The target is a DUF6916 domain-containing protein from Comamonas.

Target sequence: MTLPDTTYQLDDAVWTRVLTQEMASQLQGQSLVFLAGDTAGQTQQIPLLVTAFEAQSRAAPGMAAYRLNFQGPTAPVLPSQTYRARHAEWGDFAIMVSATGADAQGVYYEAQFSHAL

Starting minibinder: SRYKEALSKRLSEEVVEIFEDFADELIRRFGVSEEEVLKLAKLFLKVNVGAFYVLAKAKLREKGVDAEDAVERFVDKYQRYLFEN

In silico complex, binder last:
């Protein structure tokens, strides 16, 4: 399982669109749809529910740093990569996630964000 | 150097040092120019780290530089610094 074929569109504005700390702080309880390619060249749409947000108040001056946690379905398990993630109102963002665990209710992920203010 | 000045205006000394280790590896081991390192520093300041991870690898590959492991080590060290305190 790899990034979707759209990775060849690296000049697409999605890669420079910042999911800011203020935006991320509003996402708990909402789902983002992660777009992942399968071995057949099709794009799978995998909803991840945002379960937590945490800001790092001790981040470097002039830098925002924050984290989102997600719960996704038990399958497929998303490998640790950057994905095109779709918000219904705000559009698409590039989000790097890593699985942190799994149980009978789903697979859990973490995404760490930072950007200069 | 120019990249160090650009970063130091916005970032703590600790983050600049982490980037500097990465920049030194790119220059000394992979022959990346200081101009290209400056472009990467500006990108790092502008985008979320997940986008930087992908875009930095792609930009280096466009220049014929396969430094994926160096980018991955930088991102890992940076994120550990910011989020493991």

All structures and binding changes here are computed predictions, with nothing measured in the lab.

## Variant 1: K46E

Here is the prediction for K46E: binding is sharply down. The binder's Lys46, in helix 3, only grazes the target's Thr16 and Val18, yet with glutamate there the complex can no longer be modelled reliably. Those light contacts don't explain so large a drop, though the charge reversal could matter.

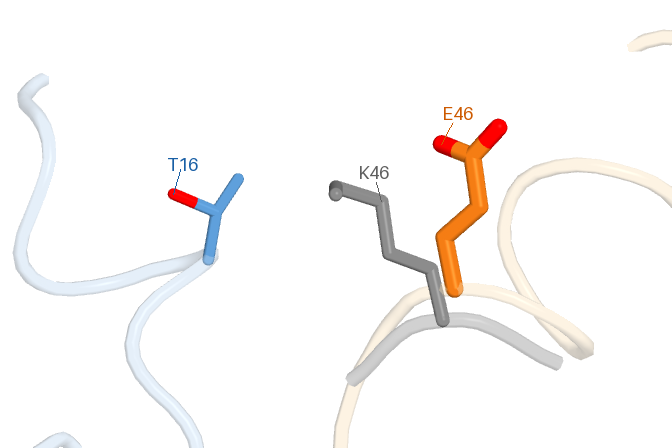
K46E beside the target's Thr16, with the old side chain gray, the new one orange and target residues blue. These views use one predicted model apiece and draw its polar contacts as dashes; the discussion ignores those that don't recur across predictions.

## Variant 2: R10T, V54T, N85F

Checked in silico, R10T with V54T and N85F looks like a major downgrade. In binder helix 1, Arg10 hydrogen-bonds to the backbone of the target's Leu117, while Thr10 rests against target Gly62 and Ala116 instead. In helix 4, Val54 touches the target's Trp15 and Thr82, but Thr54 keeps only Trp15.

The binder's new Phe85 makes firmer contact with target Arg58, while its Asn48 lets go of target Val18 and Leu19. A hydroxyl at the greasy position 54 is a plausible cost, but no mutation is isolated.

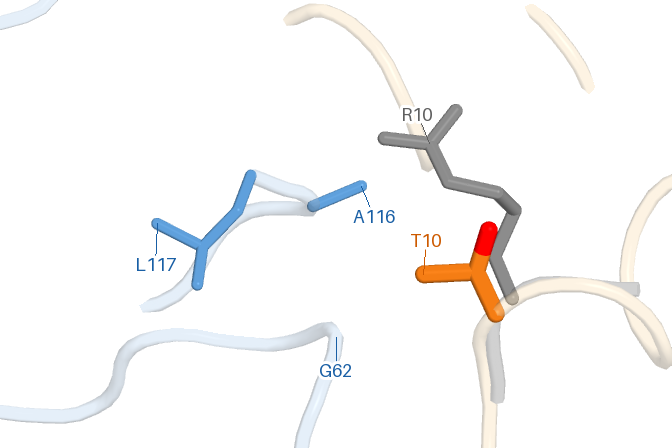
R10T with the target's Gly62, Ala116 and Leu117.

## Variant 3: A6E

Predicted binding strength for the A6E variant seems level with the baseline. Neither alanine nor glutamate at this helix 1 position makes steady contact with the target, which probably explains why the added charge is tolerated. The baseline keeps Ala6.

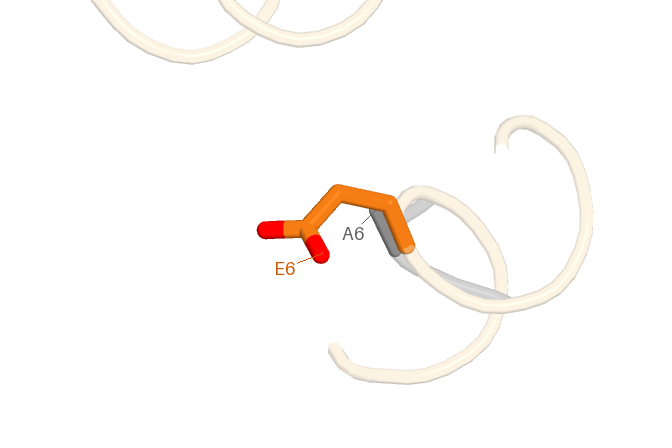
A6E, with no target residue close enough to draw.

## Variant 4: N48D, Y53R, K59V

With N48D, Y53R and K59V, the binder is expected to bind far less avidly. No dependable bound structure emerges. In the baseline, the binder's loop residue Asn48 touches target Val18 and Phe113, and hydrogen-bonds to Tyr66 and the backbones of Leu19 and Ser114. In binder helix 4, Tyr53 lies against target Met96, while Lys59 has no steady partner. Charge changes at all three positions, so the blame can't be assigned.

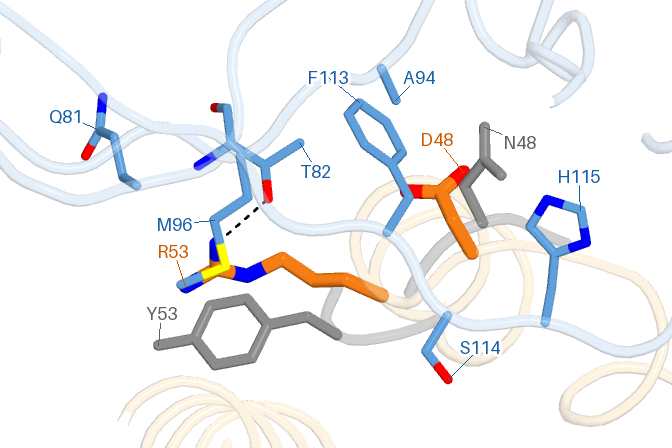
N48D and Y53R among target residues including Met96, Phe113 and Ser114.

## Variant 5: G50K

What the G50K variant does to predicted binding is reduce it drastically, leaving no trustworthy placement on the target. The binder's Gly50, early in helix 4, hydrogen-bonds through its backbone to target Thr82. Glycine lets a helix approach very closely, and there is probably no room for a long, charged side chain.

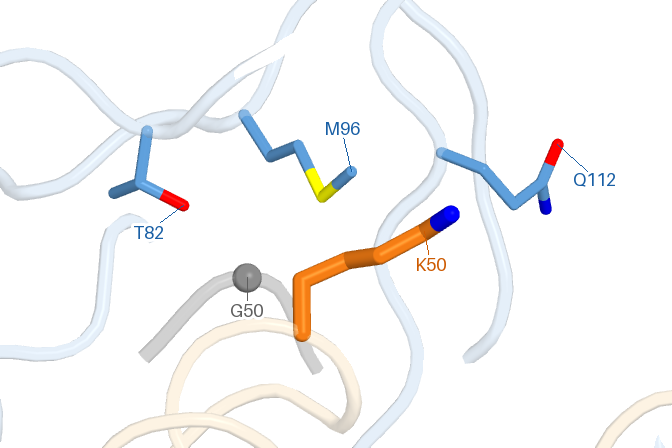
G50K with the target's Thr82, Met96 and Gln112.

## Variant 6: R10L

For the R10L variant, the predicted affinity holds steady. The binder trades Arg10's hydrogen bond to target Leu117 for a backbone bond between Leu10 and target Gly62. Its Asn48 also loses contact with target Val18, and its Gln79 stops hydrogen-bonding to target Gln112.

Arg10 stays in the baseline but looks dispensable. That shifts suspicion in variant 2 toward V54T or N85F, although threonine at position 10 need not behave like leucine.

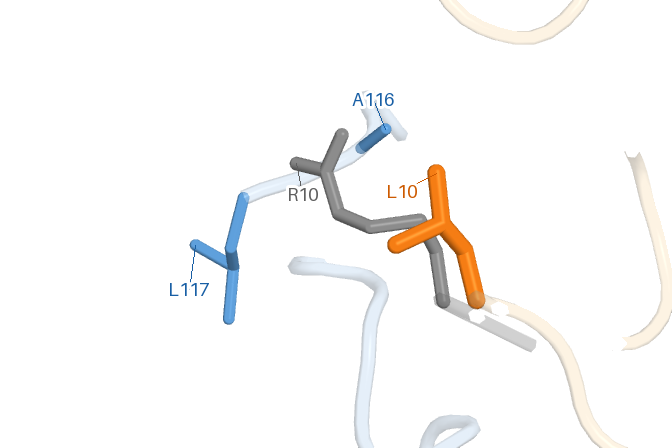
R10L beside the target's Ala116 and Leu117.

## Variant 7: V49T, Y53R, Y78L

The computed call for V49T, Y53R and Y78L is that binding is way up. At the start of binder helix 4, Val49 only brushes the target strand from Gln112 to Ser114. Thr49 hydrogen-bonds to both the backbone and side chain of target Ser114. Threonine is about the size of valine, but its hydroxyl can engage a polar strand.

Arg53 touches target Met96, as tyrosine did. In helix 5, Leu78 gives up Tyr78's hydrogen bond and packing with target Ser114, so that serine effectively changes partners. The binder's Phe44 and Leu82 now meet target Met63, while its Leu45 loses a backbone bond to target Ala116 and its Gln79 disengages from target Gln112.

The new bonding at Thr49 is an attractive explanation, though the mutations arrive together. All three carry forward into the new baseline.

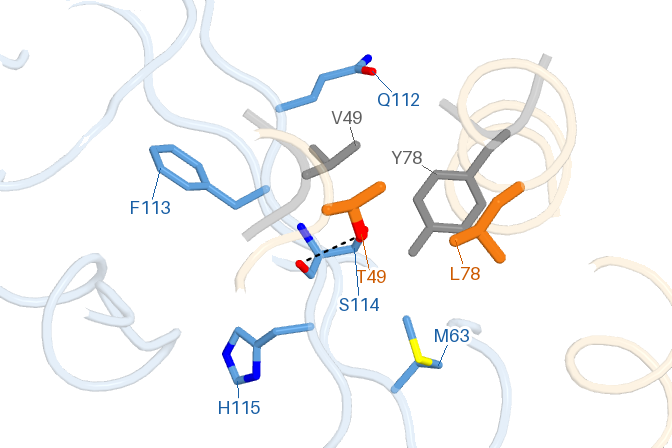
V49T and Y78L with the target's Met63 and Gln112 through His115.

## Variant 8: N48D

Run in silico, N48D looks like an upgrade, and it joins the baseline. Asp48 keeps the binder loop's hydrogen bond to the backbone of target Ser114, but drops asparagine's contacts with target Val18 and Leu19. Binder Ala58 now reaches target Leu10, and binder Gln79 regains its bond to target Gln112.

Aspartate accepts hydrogen bonds well and often stabilizes the start of a helix, which may help here, but the contacts alone don't settle it. The baseline now contains both N48D and Y53R, so the failure of variant 4 probably involves K59V or the older neighbors Val49 and Tyr78.

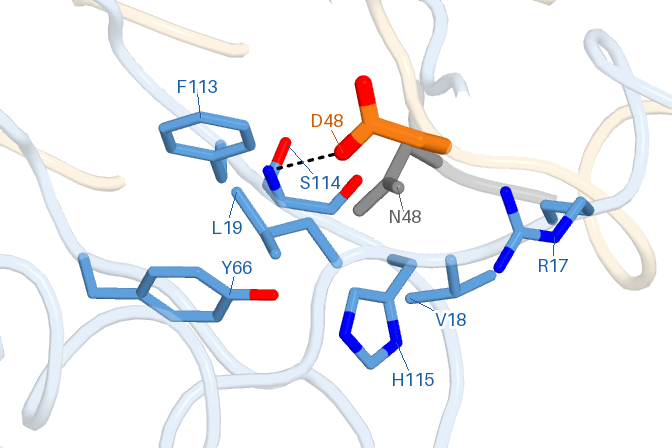
N48D with target residues including Val18, Leu19 and Ser114.

## Variant 9: R53Y

Modelled binding strength for the R53Y variant seems about equal to the baseline's, so Arg53 stays. Both residues lie against target Met96, presumably because an aromatic ring and arginine's long stem can each cover a methionine. This suggests that the gain in variant 7 comes mainly from V49T, Y78L or both.

The binder's Asp48 swaps its bond to target Ser114 for contact with His115. The Ala58 contact and Gln79 bond gained in variant 8 also disappear, so neither looks essential by itself.

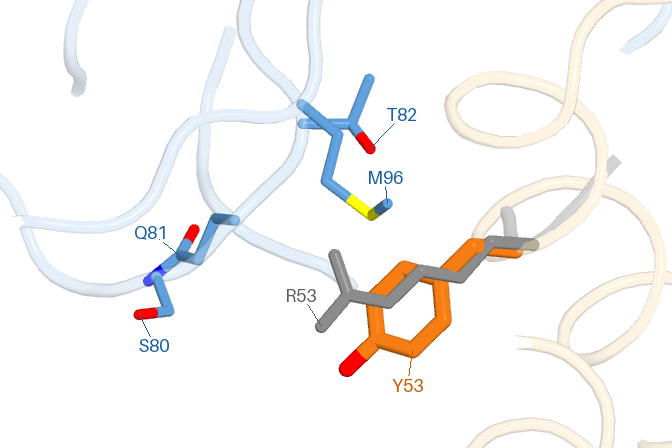
R53Y with the target's Ser80, Gln81, Thr82 and Met96.

## Variant 10: L45V, R53A, L78K

With L45V, R53A and L78K, the binder is predicted to hold the target much less avidly, and it finds no convincing docked position. In the baseline, binder Leu45 and Leu78 only skim target Ala116 and Ser114, respectively, while Arg53 covers target Met96. Alanine is likely too short for that job. Lysine at 78 also brings charge near the interface, and valine suits helix 3 less well than leucine, so any of them could contribute.

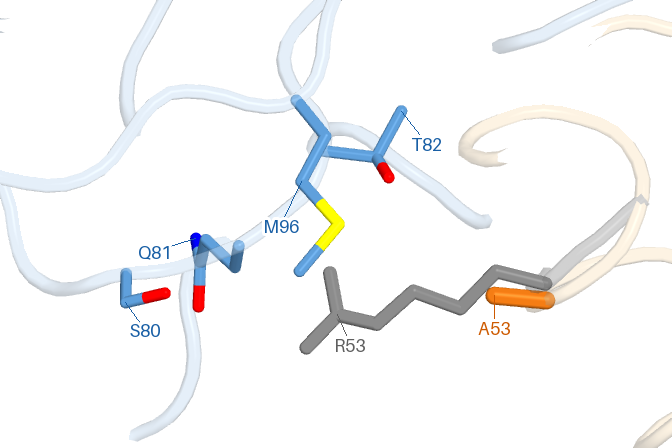
R53A with the target's Ser80, Gln81, Thr82 and Met96.

## Variant 11: F44M, E62Q, L82K

What F44M, E62Q and L82K do to computed binding is cut it severely, and the binding geometry becomes uncertain. The binder's Phe44 in helix 3 and Leu82 in helix 5 both press against target Met63, whereas its Glu62 in helix 4 has only a glancing contact with target Leu10. A charged lysine in the hydrophobic cluster around Met63 is the natural suspect, though losing the phenylalanine ring may hurt too.

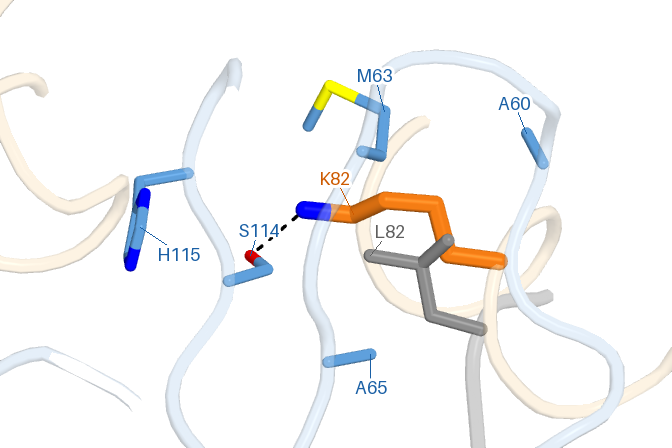
L82K with target residues including Met63, Ala65 and Ser114.

## Variant 12: T49N, V54L, F83I

For the variant with T49N, V54L and F83I, the predicted affinity declines. Asn49 still hydrogen-bonds to the backbone of target Ser114 and adds contacts with Gln112 and Phe113, but lacks threonine's bond to the serine side chain. Leu54 keeps target Trp15 and Thr82 and also reaches Tyr8.

The most visible loss is in binder helix 5. Phe83 spans the target's Gln56, Ala65, Tyr66, Arg67 and Gln112, while Ile83 retains only Gln112. A flat ring probably covers this surface better than a branched chain. Binder Leu11, Asp48 and Gln79 lose interactions too, so the cause may be shared.

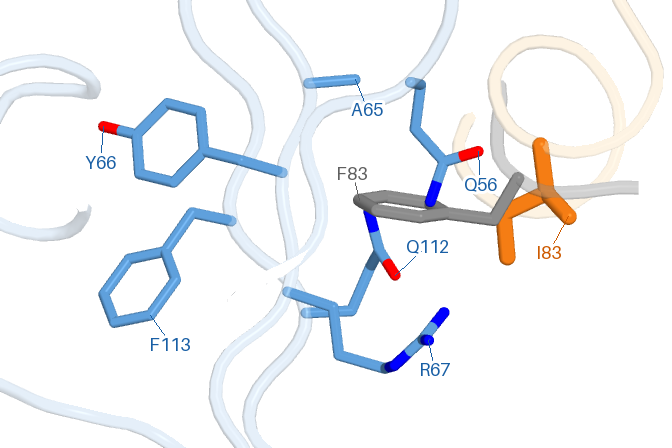
F83I with target residues including Gln56, Ala65, Tyr66, Arg67 and Gln112.

## Variant 13: Q79P

Here is the forecast for Q79P: binding is steeply down, with no reliable model of the complex. The binder's Gln79 rests against target Gln112 and hydrogen-bonds to it. Variants 6 and 9 shed that bond harmlessly, so the likelier problem is proline itself, which lacks a backbone NH and can distort helix 5.

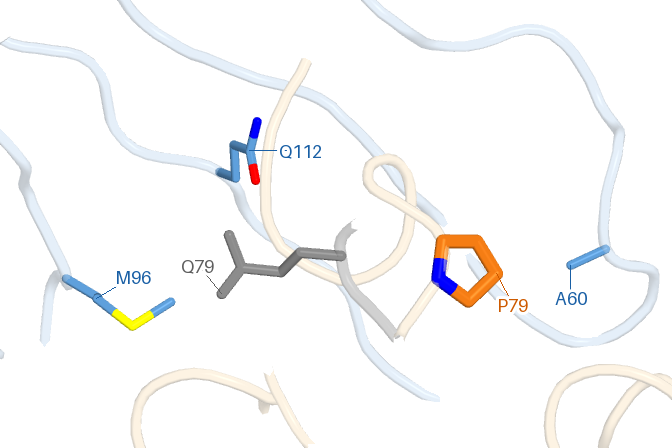
Q79P laid onto the earlier design's pose, with the target's Ala60, Met96 and Gln112.

## Variant 14: D48P, E62D, Q79H

Checked computationally, D48P with E62D and Q79H looks like a downgrade. Pro48 leans on target Thr16 and Val18 in place of aspartate's backbone bond to Ser114, and the shorter Asp62 no longer reaches target Leu10. His79 touches and hydrogen-bonds to both Gln112 and Ser114 on the target.

Despite that gain, binder Gly50 and Val54 both lose target Thr82. One reading is that proline in the preceding loop shifts helix 4, though this variant doesn't isolate it.

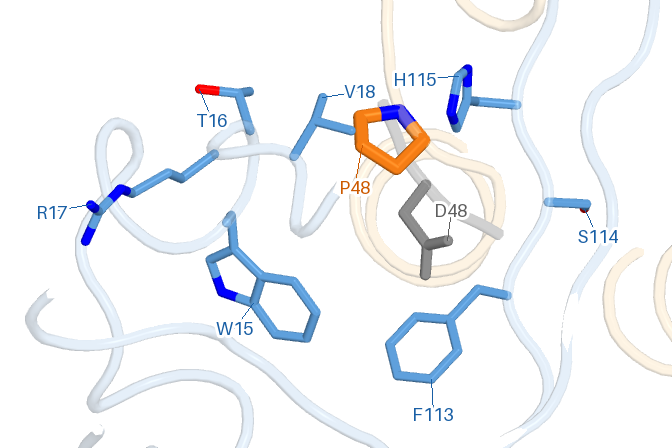
D48P with target residues including Thr16, Val18 and Ser114.

## Variant 15: F44L, A51K, E62D

Expected binding strength with F44L, A51K and E62D seems far lower than for the baseline. Leu44 loses phenylalanine's contact with target Met63 and only nudges Ala116, while Asp62 again has no steady partner. In helix 4, Lys51 still touches target Trp15, as alanine did, and adds a hydrogen bond to the backbone of Arg17.

However, the binder's Asp48 and Thr49 each lose a bond to the backbone of target Ser114. The bulky lysine may be prying that region away, and the loss at Met63 could compound it.

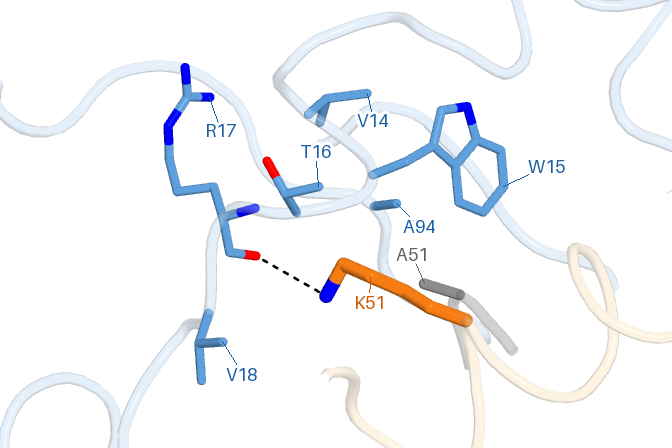
A51K with target residues including Trp15 and Arg17.

## Variant 16: V15I, A51V, L82I

With V15I, A51V and L82I, the model suggests the binder may well bind less avidly. In binder helix 2, Ile15 contacts target Ala60 rather than valine's partner, Met63. Ile82 also loses leucine's firm contact with Met63 and only brushes it and nearby target residues. Val51 still touches target Trp15. All three swaps stay hydrophobic, so shape probably matters, with looser packing around Met63 a likely cost.

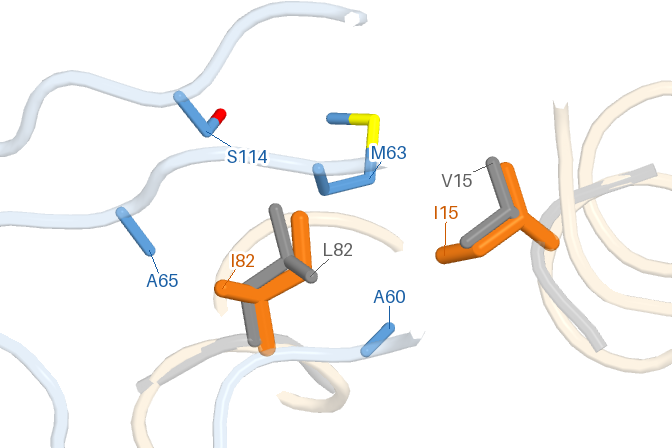
L82I and V15I with the target's Ala60, Met63, Ala65 and Ser114.

## What the predictions favor

The best design overall is variant 8, carrying N48D, V49T, Y53R and Y78L. It has a confidently modelled interface and is predicted to bind far better than the starting minibinder.

Final sequence: SRYKEALSKRLSEEVVEIFEDFADELIRRFGVSEEEVLKLAKLFLKVDTGAFRVLAKAKLREKGVDAEDAVERFVDKLQRYLFEN

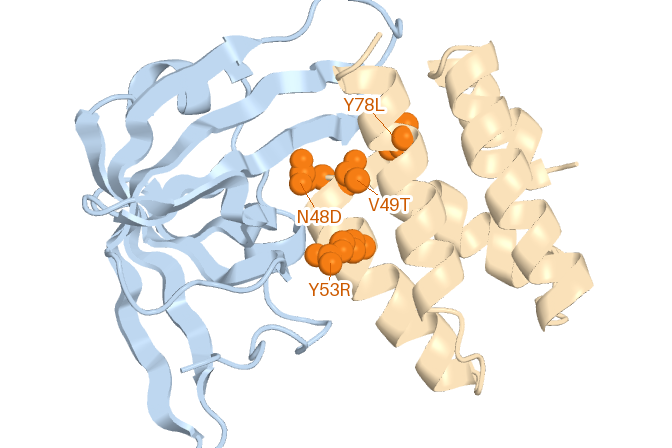
The whole final complex, with the target pale blue, the binder pale orange and the side chains that differ from the start as orange spheres.

The predictions favor short polar side chains facing the target's Ser114, namely Asp48 and Thr49, with leucine at binder position 78 nearby. Along helix 4 they favor glycine at 50 against target Thr82, and compact hydrophobic residues like Ala51 and Val54, joined by Leu55, against target Trp15. Binder position 53 accepts either arginine or tyrosine over target Met96.

Target Met63 appears to want a well-fitted hydrophobic cluster, supplied by the binder's Leu11, Val15, Phe44 and Leu82. The broad patch around the target's Ala65, Arg67 and Gln112 seems to suit the ring of binder Phe83. These packing preferences are tentative, since the evidence comes from combined mutations. Binder positions 6 and 10 show some freedom.

The clearest things to avoid in the binder are glutamate at 46, lysine at 50 and proline at 79, each predicted to be very damaging on its own. With less certainty, the predictions also argue against lysine at 51, 78 or 82, proline at 48, alanine at 53, and replacing the rings at 44 and 83.